User: The target is a DUF6894 domain-containing protein from Lichenibacterium, possibly just one domain of it: MARYYFDVQDGRGFHRDEIGDEFDSFEEAREQAQALLPDIAREELPDGDLHVITCDVRDESGRIIYRGKLTFEGTRDPPWVPRLD

The starting binder is a nanobody: EVQLVESGGGVVQPGGSLRLSCAASGFTGITLGRYWYRQAAGIERELIASIHRSGSIIYVDSVKGRFTISRDNSENTMYLQMNSLRAEDTGLYYCARKLLPRDEDDPGEWVFELYWGQGTLVTVSS

Backbone model:
Amino acid sequence: MARYYFDVQDGRGFHRDEIGDEFDSFEEAREQAQALLPDIAREELPDGDLHVITCDVRDESGRIIYRGKLTFEGTRDPPWVPRLD
Amino acid sequence: EVQLVESGGGVVQPGGSLRLSCAASGFTGITLGRYWYRQAAGIERELIASIHRSGSIIYVDSVKGRFTISRDNSENTMYLQMNSLRAEDTGLYYCARKLLPRDEDDPGEWVFELYWGQGTLVTVSS
Repeated sequence: MARYYFDVQDGRGFHRDEIGDEFDSFEEAREQAQALLPDIAREELPDGDLHVITCDVRDESGRIIYRGKLTFEGTRDPPWVPRLD
Repeated sequence: EVQLVESGGGVVQPGGSLRLSCAASGFTGITLGRYWYRQAAGIERELIASIHRSGSIIYVDSVKGRFTISRDNSENTMYLQMNSLRAEDTGLYYCARKLLPRDEDDPGEWVFELYWGQGTLVTVSS
């Protein structure tokens, strides 16, 4: 069991996690980051054609050991469109 | 307004059971985790159980196998089932939530916070 911290960077700024949470393994901490990103996107989208959210998992030493990144990107009239011929 | 209200505390004999509830209202942000803490007289508040956003559940060793944390998916309510209660389980039980703030207009760095209920008293005595 170890303590991990979940810092979030989104279009509004940086959100520091000074509390942390205990998990039985790194894989459970990774799953927490993976679960948070869609929730943040649901709160912040729609927001134009480019929206980037990151969640950094820090360990007790302060080292970032995992980064999850969720990107929405929309393109109007994309540069290649499949031909019908 | 964000509020957490605990209920279900009371007086019980050793070996007995209680079920605590934590009703949440006014929450509009993202919940990172839900927790039960307890505080015995003269001691700092201690974490005893948590449910993380991912669904993982953690218990401290002193309550493993005796306590079960859960939540209602259709309501904003969390529970703590406490079985095989002992005198050392006596204390004030708090629920808490860790949130990503939504309506912060402060231009400074945003920080996650724990929100606390008022507590419900559990007394285990013969």

Where do they meet?

Advisor: All structures and binding effects here are predicted by computation, not measured in a laboratory. The nanobody's CDR1 and CDR2 meet a helical stretch of the target around Q32, L36 and I40, along with nearby D21 and F23. CDR3 runs along target residues F14 to I19. Numbering is sequential along each chain and follows no antibody scheme.

User: What happens in trial 1, with the binder mutations L32E and S54T?

Advisor: The pair is computed to be unfavorable, so the starting sequence remains the working design. In CDR1, E32 keeps leucine's contacts but places a charge against the target's nonpolar L36. In CDR2, T54 loses serine's backbone hydrogen bond to target Q32. Either change could be responsible.

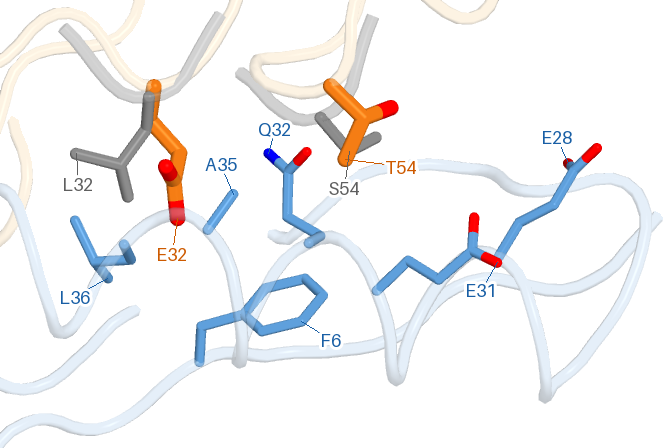
L32E and S54T appear with old side chains in gray, new ones in orange, and target residues including E31, Q32 and L36 in blue. These views use one predicted model apiece and draw its polar contacts as dashes; some don't hold up in repeat predictions, and the text doesn't count them.

User: And I30Y in trial 2?

Advisor: It is computed to be unfavorable and is dropped. Tyrosine at this CDR1 position touches target D39, I40 and E43 just as isoleucine does, so the larger ring finds no new partner. Elsewhere, binder F112 gains target F6, while binder L114 loses target I19.

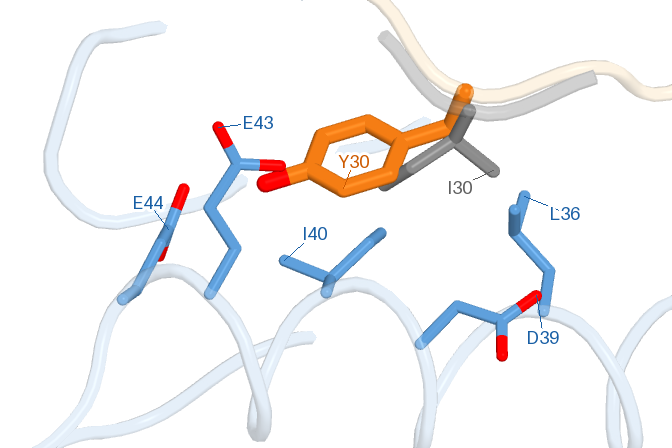
I30Y is shown beside target D39, I40 and E43.

User: Trial 3 combines I58V and W110R. How does it fare?

Advisor: The combination is computed to be favorable, and both mutations enter the working design. In CDR3, R110 preserves tryptophan's backbone pairing with target F14 and R16 and adds a hydrogen bond to the backbone of target R12. In CDR2, the shorter V58 keeps target M1 but loses F23. The new bond may help, though neither mutation is tested alone.

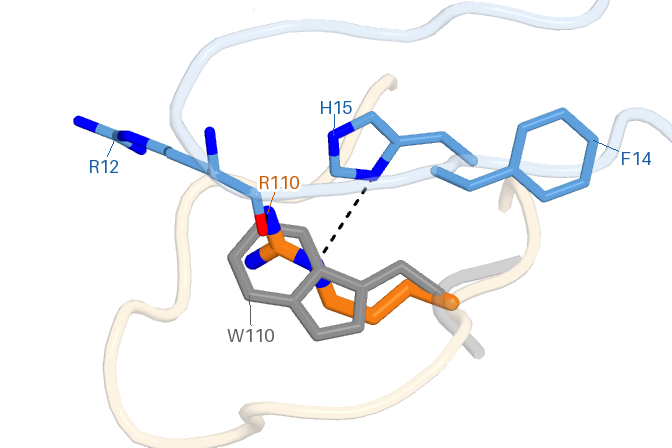
W110R is shown with target R12, F14 and H15.

User: What about H52N with R110W in trial 4?

Advisor: Together they are computed to be strongly unfavorable, and neither is kept. In CDR2, N52 still touches target F23 but trades histidine's contact with target D21 for Q32. Binder positions 110 and 102 both lose hydrogen bonds to target R12. The cost cannot be divided between the two mutations.

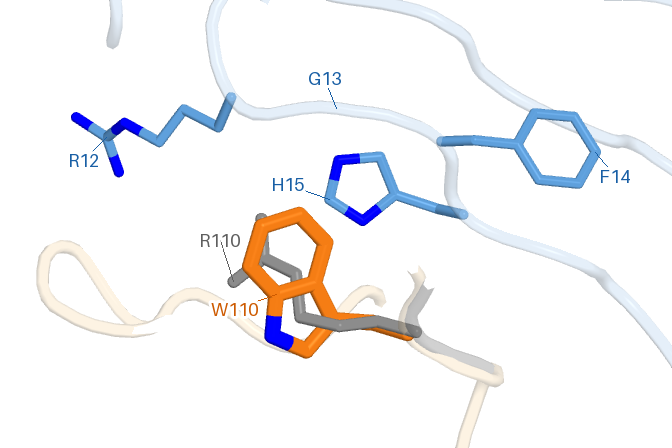
R110W appears alongside target R12 through H15.

User: What does R53E do in trial 5?

Advisor: Its effect is computed to be about neutral, so R53 stays. This CDR2 residue keeps its backbone hydrogen bond to target Q32 and its contact with L36, but a salt bridge to target D39 becomes a close approach of like charges. That suggests the bridge contributes little, or that new contacts from binder S56 and V58 compensate.

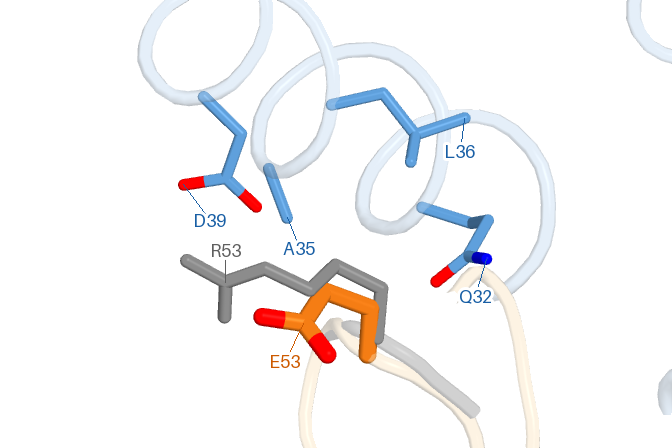
R53E is drawn with target Q32, L36 and D39.

User: Trial 6 pairs R34Q with R53L. What is the result?

Advisor: This pair is computed to be favorable, and both are carried forward. L53 gives up the salt bridge to target D39 and rests against target A35 as well as L36, a nonpolar patch that plausibly suits leucine. Binder I30 also gains target L36, and binder V58 reaches target F23 and D24. Position 34, in CDR1, has no stable target contact before or after.

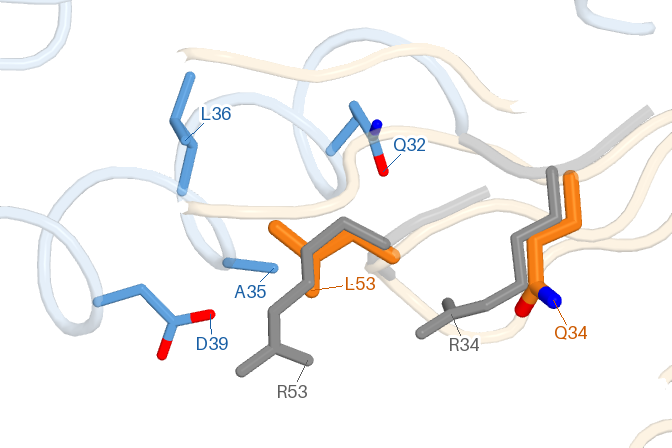
R53L and R34Q are shown with target Q32, A35, L36 and D39.

User: And K98W with L114V in trial 7?

Advisor: These CDR3 mutations are computed to be strongly unfavorable and are discarded. Beforehand, K98 forms salt bridges with target D17 and D21 and a hydrogen bond to the G20 backbone, and both binder residues touch target I19. The variant cannot be placed reliably, so its contacts are unknown. Replacing a positive charge with a bulky ring between acidic residues is a plausible cause, but L114V may contribute.

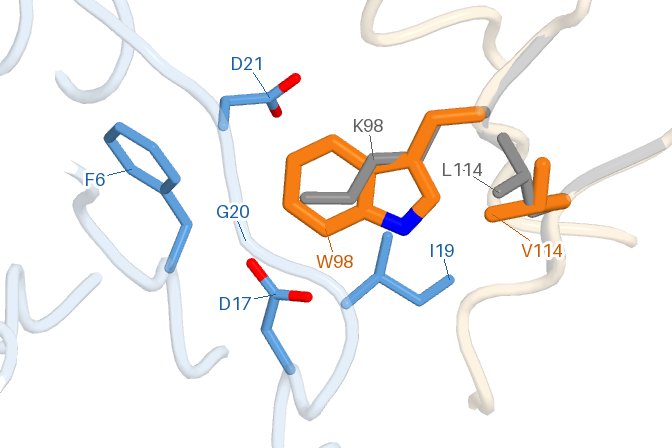
K98W and L114V are overlaid on the earlier design's pose, near target D17, I19 and D21.

User: Trial 8 applies I30Y to the current working design. What happens?

Advisor: Here it is computed to be strongly unfavorable, and I30 remains. Tyrosine keeps target L36 and I40 but loses D39, while contacts shift in CDR2 and CDR3. With trial 2, this suggests that a compact aliphatic side chain fits the helix better than a large ring.

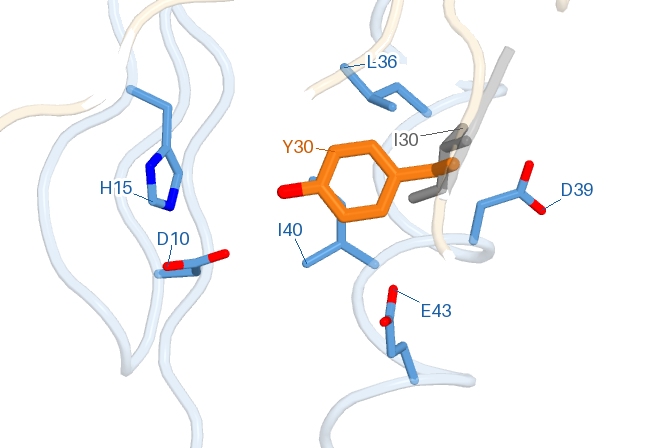
I30Y appears with target L36, D39, I40 and E43.

User: How about R110H in trial 9?

Advisor: The swap is computed to be roughly neutral and is not adopted. In the working design, R110 now forms a salt bridge with target D10. Histidine loses it but stays against target H15 and pairs with the backbone of F14 and R16, which may make up the difference.

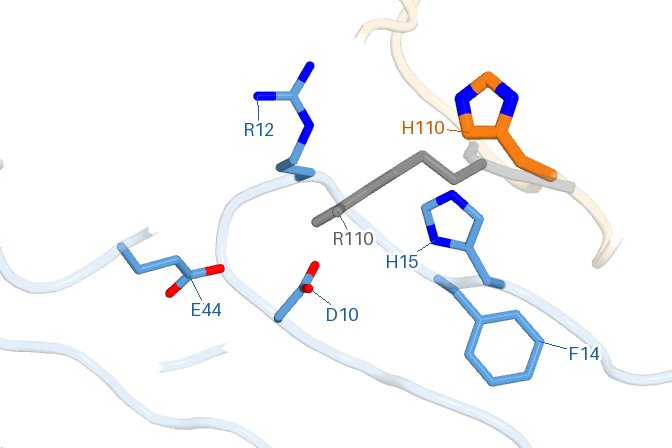
R110H is drawn beside target D10, F14 and H15.

User: What comes of S54K in trial 10?

Advisor: Lysine is computed to be unfavorable, so serine stays. K54 gains a salt bridge to target E31 but loses the backbone hydrogen bond to target Q32, as T54 does in trial 1. A small side chain may let this part of CDR2 sit close to the helix.

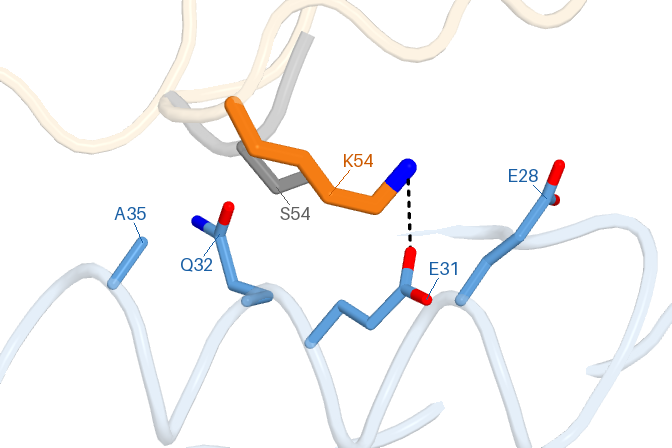
S54K is shown near target E28, E31 and Q32.

User: And L53R in trial 11?

Advisor: The reversal is computed to be unfavorable, and L53 is retained. Arginine recovers the salt bridge to target D39 but loses A35, and binder I30 loses target L36. Because binder Q34 is unchanged, this trial isolates a predicted advantage of leucine over arginine.

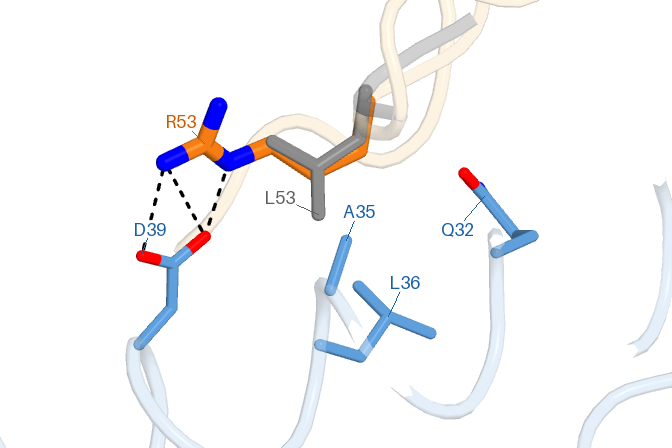
L53R appears with target A35, L36 and D39.

User: What does L53T do in trial 12?

Advisor: Threonine is also computed to be unfavorable and is set aside. It still touches target A35 and L36 and adds a hydrogen bond to Q32, but binder I30, H52 and V58 each lose an interaction. Being smaller and more polar, it probably covers the nonpolar patch less well than leucine.

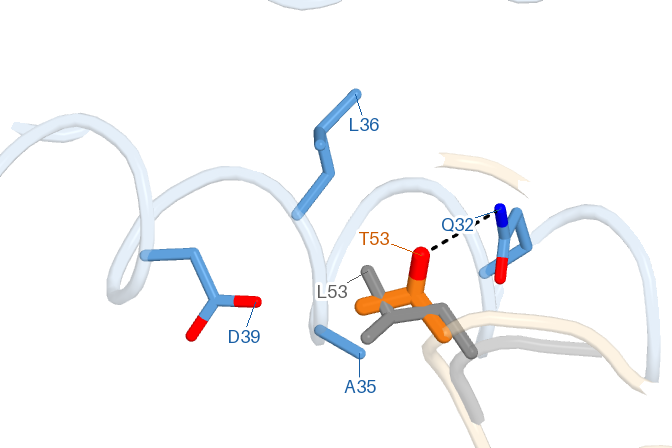
L53T is drawn with target Q32, A35 and L36.

User: Trial 13 makes P107D and R110K. How do they fare?

Advisor: They are computed to make little difference, and neither is kept. In CDR3, P107 only grazes target R12, and aspartate finds no lasting partner. K110 stays on target H15 but loses the D10 salt bridge and lies near the positive R12. Binder R102 picks up bridges to target D10 and E44, possibly offsetting that loss.

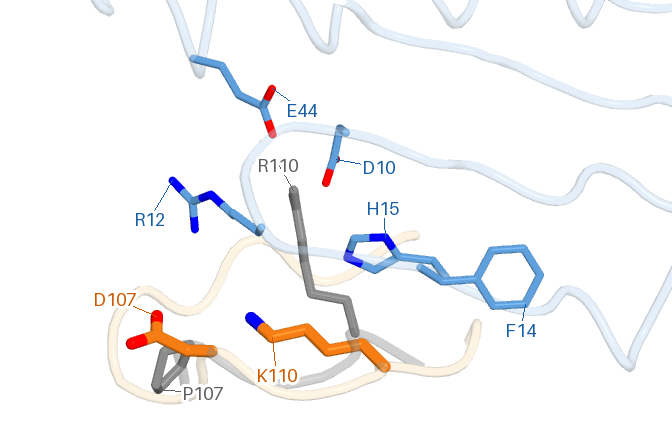
R110K and P107D are shown with target D10, R12, H15 and E44.

User: What about L53R with R110W in trial 14?

Advisor: Restoring both starting residues is computed to be unfavorable, so the working design stands. R53 regains its bridge to target D39 but leaves A35 and L36. W110 trades the bridge to target D10 for contact with I40 and E43. Since L53R alone is unfavorable, tryptophan's share is unclear.

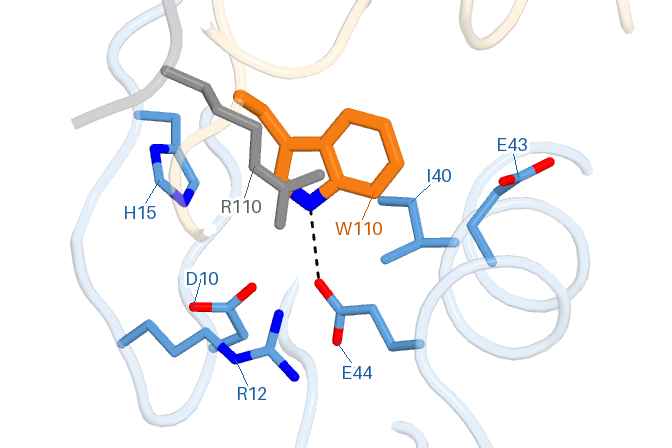
R110W appears among target D10, H15, I40 and E43.

User: And G108P with E109R in trial 15?

Advisor: The outcome is computed to be about neutral, and both are left out. The original CDR3 residues only brush the target around H15, and their replacements make no persistent contact, so there seems to be little at stake.

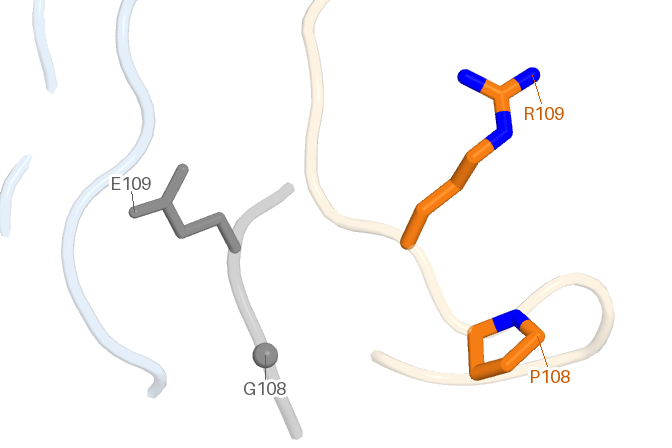
G108P and E109R are shown with the old binder overlaid on the new pose and no target residue near enough to draw.

User: What happens with E113V in trial 16?

Advisor: It too is computed to be essentially neutral, so E113 stays. Whether charged or nonpolar, this CDR3 side chain only skims target I19.

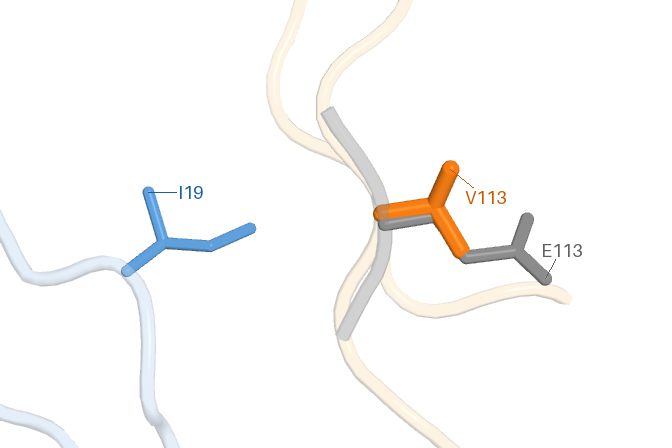
E113V is drawn with target I19.

User: And P101Y in trial 17?

Advisor: This mutation is computed to be favorable and joins the working design. Neither proline nor tyrosine at this CDR3 position holds a stable target contact. Elsewhere, binder H52 goes from touching target D21 to hydrogen bonding with it, while binder K98 loses its bridge to that residue. Removing proline may let the loop settle differently, but the contacts do not clearly explain the gain.

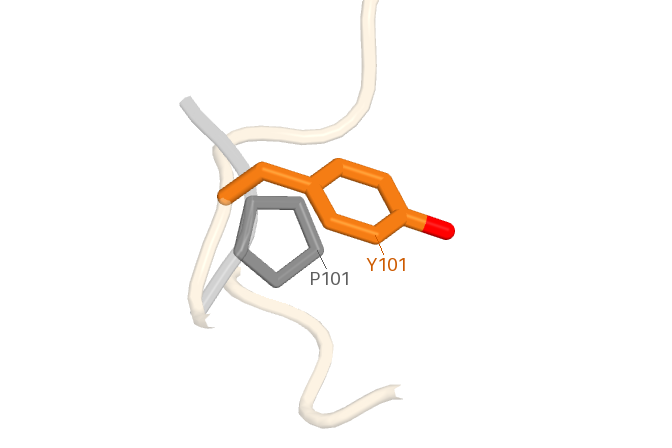
P101Y is shown with no target residue close enough to draw.

User: Which design is best overall?

Advisor: It carries R34Q, R53L, I58V, P101Y and W110R, and is computed to be far more favorable than the start, with a confidently predicted interface: EVQLVESGGGVVQPGGSLRLSCAASGFTGITLGQYWYRQAAGIERELIASIHLSGSIVYVDSVKGRFTISRDNSENTMYLQMNSLRAEDTGLYYCARKLLYRDEDDPGERVFELYWGQGTLVTVSS

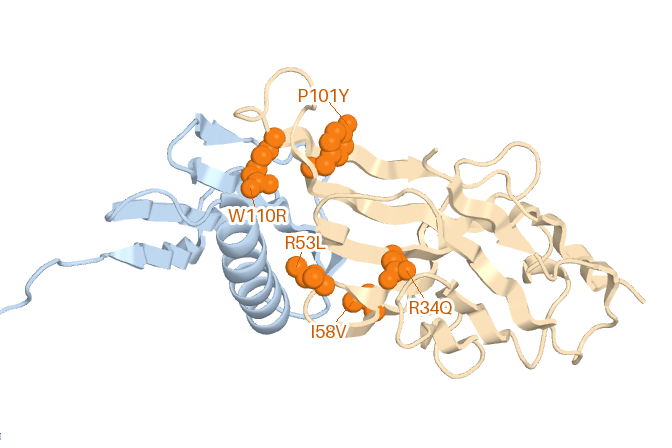
The whole complex shows the target in pale blue and the binder in pale orange, with side chains that differ from the start as orange spheres.

User: What does this target want from a binder?

Advisor: Along the helix, the predictions favor aliphatic side chains, with binder I30 against target L36 and I40, and binder L53 against target A35 and L36. They also favor a small serine at binder position 54, whose backbone joins those of positions 32 and 53 in hydrogen bonding to target Q32.

On the neighboring acidic surface, the modelled interface uses polar and positive groups. Binder Y35 and H52 hydrogen bond to target D21, and binder K98 bridges to target D17. Binder F112 lies along target H15 to D17, and binder R110 reaches target D10, E43 and E44, although histidine does about as well there. Tyrosine is favored over proline at binder position 101 for reasons that remain unclear.

The predictions argue against tyrosine at binder position 30, arginine or threonine at 53, and lysine at 54. Replacing binder H52 or K98 also looks risky, though that evidence comes from paired mutations. Acidic as this site is, they do not favor adding a salt bridge at the expense of nonpolar contact or a backbone hydrogen bond.